Target, a MarR family EPS-associated transcriptional regulator from Pseudomonadota: MEMSLSTERALNLLRVIEKAEEISQRELAEQVDVSLGTANQTIRALVGAGILETNIVTTSKGKRGQTYHLTAVGKEQRKELAKERIQECMSEIQQLTSEVDTLQREI

Starting design, a 67-residue minibinder: SVAEEIARALRRLARILESQLRALEAQPGNGERDGEVDQSVADIAAEVSRDIAHQRRRLRRLRRELQ

The two are predicted to dock like this:
């Protein structure tokens, strides 16, 4: 199944990338709990949108690896994602509060 | 009671999130050190989300016990 990344997963992906100096797409997919294909597609989209930049690094074995960092545009987008996530969490709290209130009336 | 504890926890989480939303909305969004504040807010939202999931599990358990 091809999934759009939820706001929660998008924020988590950006957090993981920003904290890691060097991370493979496979490792990133595992940490964010998405398929490797989804991680690759998402990273390519974020780079294409100017949210992420890649750096090519050379390992001790001479093989090339990649790291990722947030651009200035990416930091602005992270702010908007954070606002969106907060609003989602507030909606969940509101729903649960209503459920607790209903339960208390039935007791 | 457990229901009162859950309600109190949810109110606390809402206040935390409202404070964080205001902090984000107060930022001008130009080339200042806004990125560090945005990261802190994202971390807090992640922690609050885990607490919400915990309260949801407590509520489900309470409902089963009251059947």

The site is almost entirely helical. Both binder helices lie along a largely nonpolar stripe of the target that includes Ala82, Ile86, Cys89, Met90, Ile93, Leu96, Val100 and Leu103, bordered by Arg85, Glu92 and Glu99. At one end, target Arg15, Glu18, Lys19, Lys75, Arg78 and Lys79 form a mostly basic patch. All structures and effects on binding described here are computed, not measured. Each step is compared with the working design, the best variant up to that point, and every substitution is in the binder.

For p.Leu13Tyr + p.Leu62Phe, the predicted change in binding is negligible. In helix 1, Tyr13 only grazes target Ile93, as the leucine does. Near the end of helix 2, Phe62 keeps target Leu103 and reaches Ile107, while binder Val41 loses target Ile86. The aromatic pair brings no net benefit, and the starting sequence remains the working design.

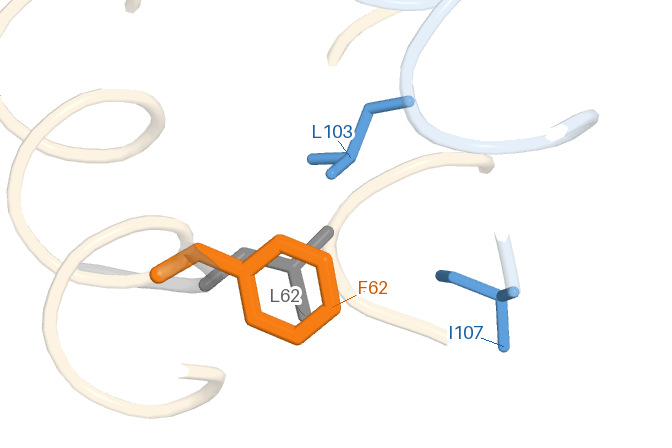
p.Leu62Phe beside target Leu103 and Ile107, with the old side chain in gray, the new one in orange and target residues in blue. In every panel, a dashed line is a polar contact in that particular model; the description keeps to bonds found in a majority of the models.

Introduced into helix 2, p.Arg56Met leaves the modelled affinity about the same. Methionine rests against target Leu96 just as arginine does, suggesting that this contact needs a long aliphatic chain more than a charge. Elsewhere, binder Leu10 gains target Thr97 and binder Asp43 pairs with target Lys19. The substitution is not retained.

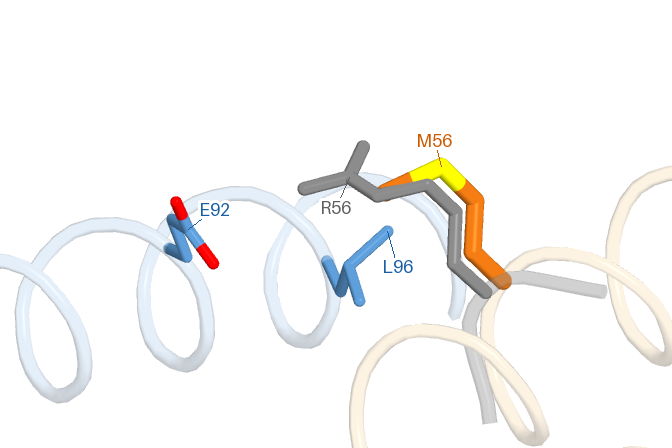
p.Arg56Met with target Glu92 and Leu96.

Given p.Leu13Met + p.Val41Leu, the binder is expected to bind no differently. Met13 stays at the margin of target Ile93, while the longer Leu41 in helix 2 adds target Ala82 to its contact with Ile86. Binder Leu21 and Leu24 lose target Lys83 and Ala82, respectively, which may offset the gains here and elsewhere. The working design stands.

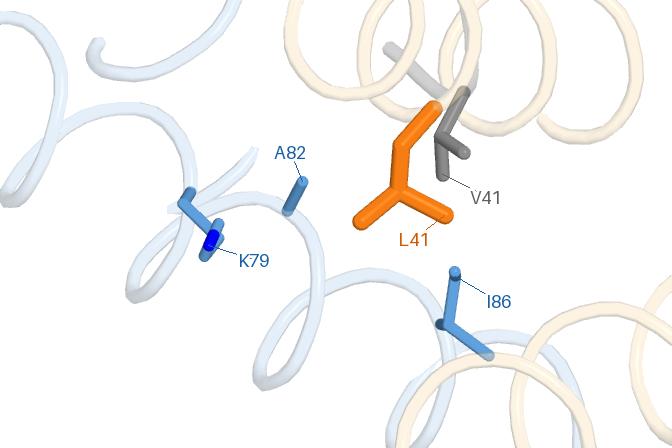
p.Val41Leu with target Lys79, Ala82 and Ile86.

The p.Ala45Leu + p.Leu66Arg variant is predicted to bind the target better. Midway along helix 2, Ala45 scarcely reaches target Arg85 and Cys89, whereas leucine settles against Ala82, Arg85 and Ile86, plausibly filling vacant space. At the helix end, Arg66 gives up target Ile107 but stays on Leu103 and hydrogen-bonds to its backbone. Binder Asp43 gains a salt bridge to target Lys19, while binder Asp38 and Val41 lose packing. Neither substitution is tested alone, and both enter the working design.

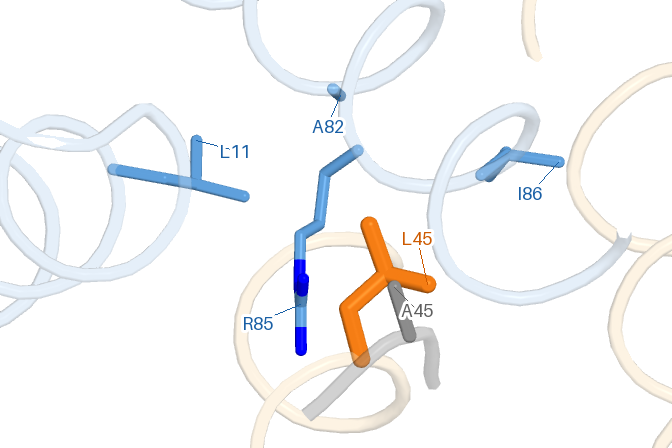
p.Ala45Leu with target Leu11, Ala82, Arg85 and Ile86.

The next step evaluates p.Gln27Ala + p.Gln39Glu, and the computed effect is neutral. Loop position 27 only brushes target Lys79 with either side chain. In helix 2, Gln39 lies against target Arg15 and Lys19 and hydrogen-bonds to Arg78 and the Arg15 backbone. Glutamate forfeits these contacts and sits near the like charge of target Glu18. Although binder Asp38 regains target Lys79, the contacts do not readily explain this tolerance. Neither substitution is kept.

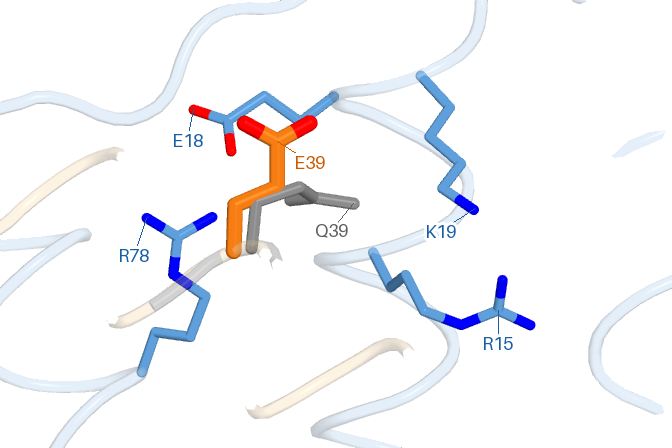
p.Gln39Glu with target Arg15, Glu18, Lys19 and Arg78.

In the model, p.Gln27Asn appears neutral for binding. The backbone of Asn27 forms a hydrogen bond to target Lys79, while that of binder Leu24 loses its bond to the same residue. This looks like an even exchange, and Gln27 stays.

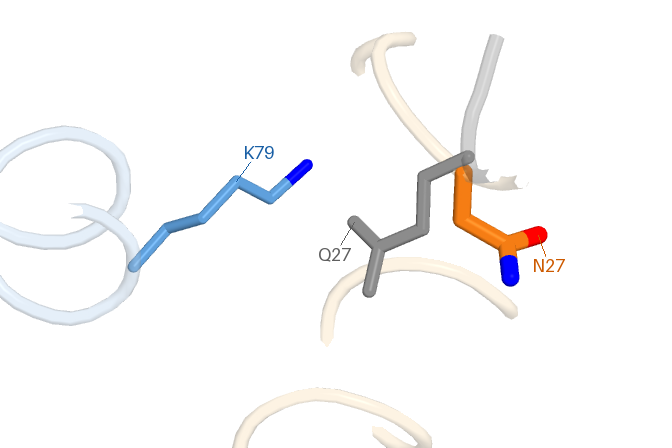
p.Gln27Asn with target Lys79.

For p.Gly35Asn, the predicted change in binding is an increase. Gly35, early in helix 2, offers only a backbone hydrogen bond to target Arg78. Asparagine hydrogen-bonds to target Glu18 and Arg78 and leans on Lys75. An amide both donates and accepts hydrogen bonds, which probably suits a place between opposite charges. Binder Gln39 also shifts its hydrogen bond from target Arg78 to Glu18, and binder Asp38 regains target Lys79. Asn35 joins the working design.

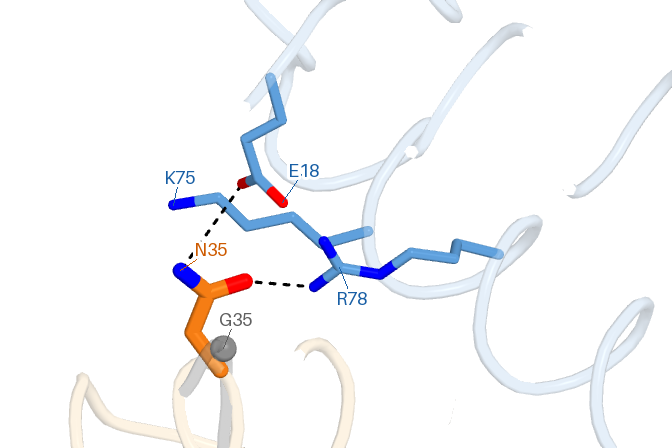
p.Gly35Asn with target Glu18, Lys75 and Arg78.

Introduced into helix 1, p.Gln20Phe lowers the predicted affinity. Neither side chain makes more than glancing contact with target Ile86, and binder Leu21 actually gains target Lys83, so the contacts do not explain the decline. One possibility is that the ring replaces a polar group without finding a surface to bury against. Gln20 is kept.

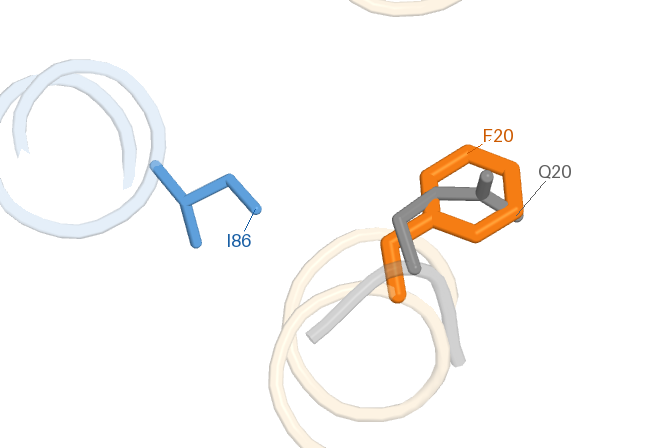
p.Gln20Phe with target Ile86.

If the binder carries p.Arg66Lys, it is expected to bind much as before. Lysine preserves the contact with target Leu103 and adds packing and a salt bridge with Glu106. An ion pair so near the ends of both chains is probably well solvated and worth little. Arg66 remains.

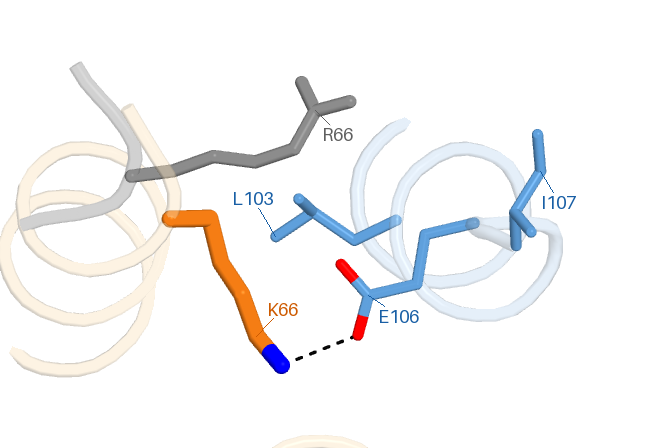
p.Arg66Lys with target Leu103, Glu106 and Ile107.

The p.Glu4Tyr + p.Leu45Val variant is predicted to bind about as well as the working design, which is retained. Position 4, at the start of helix 1, hardly meets target Gln104 in either form. Val45 loses target Ala82 but holds Arg85 and Ile86, so a smaller branched side chain may supply much of what leucine does.

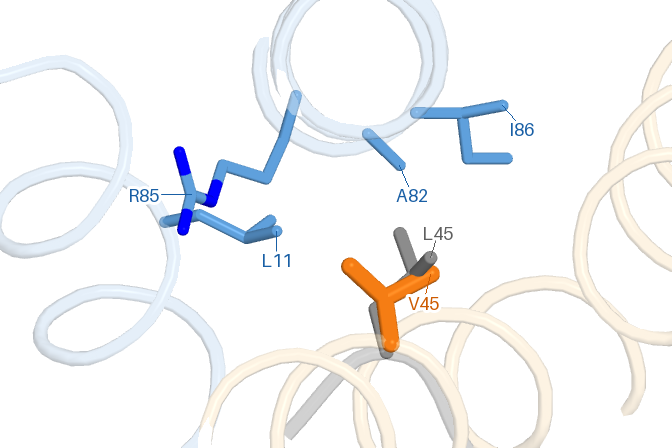
p.Leu45Val with target Leu11, Ala82, Arg85 and Ile86.

Evaluated together, p.Asn35Asp + p.Ala46Val have a neutral computed effect. Asp35 stays against target Lys75 and forms a salt bridge with Arg78, but now faces Glu18 with a like charge instead of a hydrogen bond. Binder Gln39 also loses that glutamate. In helix 2, Ala46 only skims target Asn12 and Arg15, whereas valine rests on Arg15. Gains and losses may cancel, and the pair is not adopted.

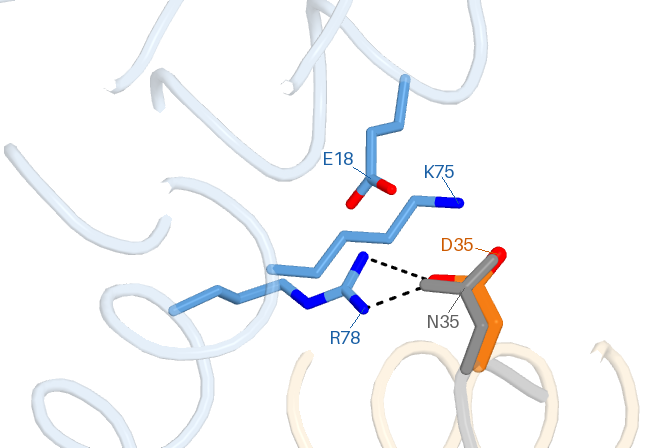
p.Asn35Asp with target Glu18, Lys75 and Arg78.

As modelled, p.Leu17Ala + p.Arg66Ala appears to leave binding about the same. Leu17 in helix 1 covers target Ile86, Cys89 and Met90, whereas alanine scarcely reaches Ile86 and Met90. Ala66 largely lets go of target Leu103, and binder Arg63 loses its salt bridge to target Glu99. The contacts do not account for the absence of a penalty, a reminder that a well-packed residue need not be indispensable. The working design is unchanged.

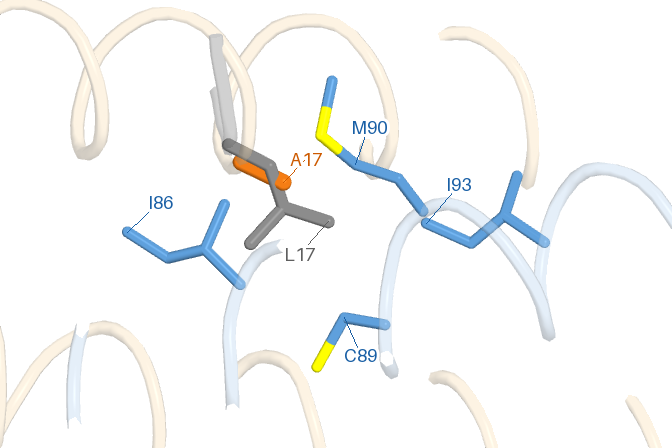
p.Leu17Ala with target Ile86, Cys89, Met90 and Ile93.

For p.Gln39Met + p.Ala46Val, no appreciable change in binding is predicted. Met39 trades the hydrogen bond to target Glu18 for packing along Glu18, Lys19 and Arg78, and Val46 again meets target Arg15. The aliphatic stems of charged residues can accommodate nonpolar neighbors, but here the trade seems even, and neither substitution is carried forward.

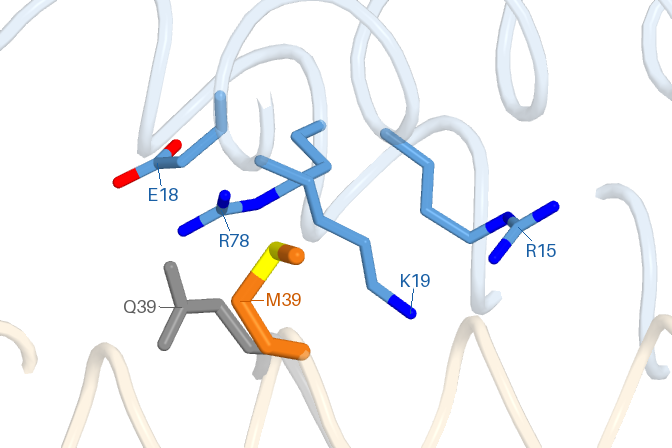
p.Gln39Met with target Arg15, Glu18, Lys19 and Arg78.

Given p.Leu17Ser + p.Ile52Lys, the binder is expected to bind far worse. Ser17 keeps only target Met90 and places a hydroxyl on the nonpolar stripe. In helix 2, Lys52 preserves the isoleucine's contacts with target Cys89, Glu92 and Ile93 and forms a salt bridge with Glu92, but brings its charge close to Arg85. Among more distant shifts, binder Asn35 loses target Glu18 and Lys75. Since alanine is tolerated at position 17, burial of polar groups or charge repulsion is a likelier cause than lost bulk, though the substitutions cannot be separated. Both are discarded.

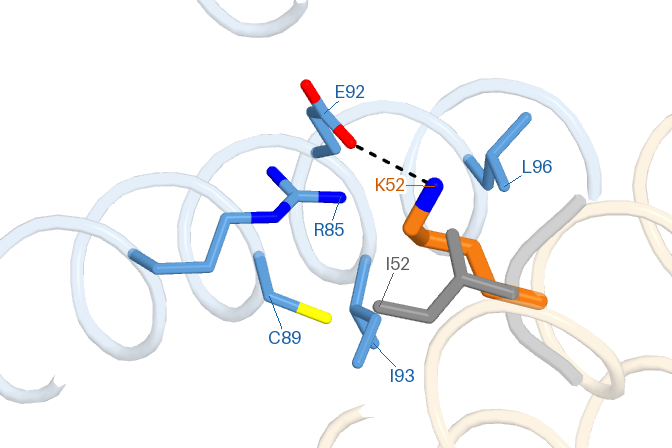
p.Ile52Lys with target Arg85, Cys89, Glu92, Ile93 and Leu96.

The p.Gly29Glu + p.Arg63Met variant is predicted to bind about equally well. In the loop, Gly29 grazes target Lys79, and glutamate finds no lasting partner. Late in helix 2, Met63 keeps target Leu103 but cannot form the salt bridge with Glu99, which suggests that this bridge contributes little. The pair is not retained.

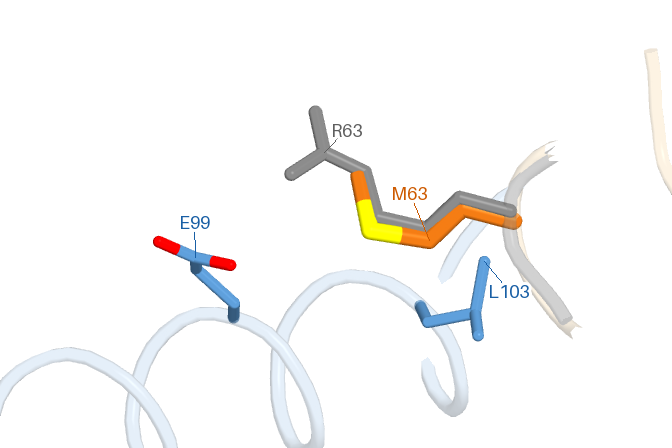
p.Arg63Met with target Glu99 and Leu103.

When p.Asp38Val + p.Ala46Val is evaluated, the computed effect on binding is favorable. In helix 2, Asp38 contacts target Lys79, whereas valine lies against both Arg78 and Lys79. Val46 once more covers target Arg15. Nearby, binder Asp34 gains a salt bridge to target Lys79, and binder Gln39 leaves target Glu18 to hydrogen-bond with target Arg78, which also engages the binder's Asn35 backbone. The earlier neutral pairs containing Val46 point toward Val38 or the combination, but no variant isolates either. Both enter the working design.

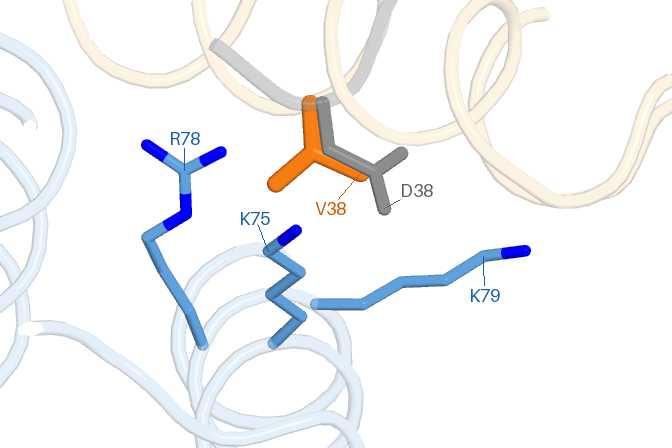
p.Asp38Val with target Lys75, Arg78 and Lys79.

In the model, p.Asn35Asp + p.Ala42Val appears to compromise binding. Asp35 forms a salt bridge with target Lys75 but loses the hydrogen bonds to Glu18 and Arg78. Val42 in helix 2 adds target Leu11 to its contact with Arg15, while binder Gln39 no longer rests on target Arg78. A disrupted polar network is a plausible cause, but Asp35 is tolerated in an earlier pair, so the added bulk at position 42 or the changed surroundings may matter. Neither is kept.

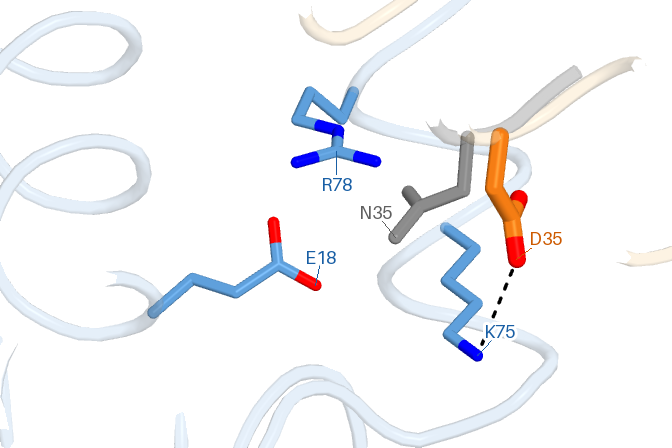
p.Asn35Asp, from the variant with p.Ala42Val, beside target Glu18, Lys75 and Arg78.

The best design overall carries p.Gly35Asn + p.Asp38Val + p.Ala45Leu + p.Ala46Val + p.Leu66Arg. Its interface is modelled with confidence, and it is predicted to bind far better than the starting design.

Final sequence: SVAEEIARALRRLARILESQLRALEAQPGNGERDNEVVQSVADILVEVSRDIAHQRRRLRRLRRERQ

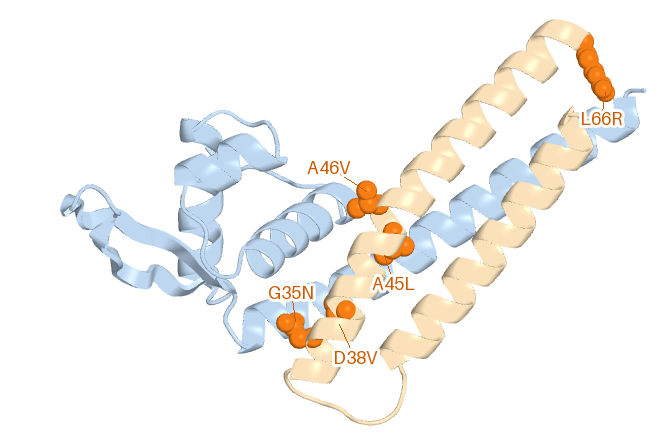
The final complex, with the target in pale blue, the binder in pale orange and side chains that differ from the start as orange spheres.

Against this target, the predictions favor a nonpolar binder face along the stripe from target Ala82 to Leu103. Binder Ile6, Leu10, Leu17, Leu21 and Leu24 supply it from helix 1, and Leu45, Ile52, Leu59 and Leu62 from helix 2, although several of these are never varied. At position 45, leucine or valine is large enough to reach target Arg85 and Ile86.

At the basic patch, the predictions favor hydrogen bonding combined with packing. The best-supported choice is a neutral amide at binder position 35, between target Glu18 and Arg78. Binder Val38 and Val46, favored as a pair, lie against target Arg78, Lys79 and Arg15, while binder Asp34 and Asp43 supply countercharges.

The predictions disfavor a polar residue at binder position 17 together with a positive charge at 52, phenylalanine at 20, and aspartate at 35 combined with valine at 42. They are largely indifferent to the substitutions tried at positions 4 and 13, in the loop and at the C-terminal salt bridges, where an added contact is not in itself a sign of stronger predicted binding.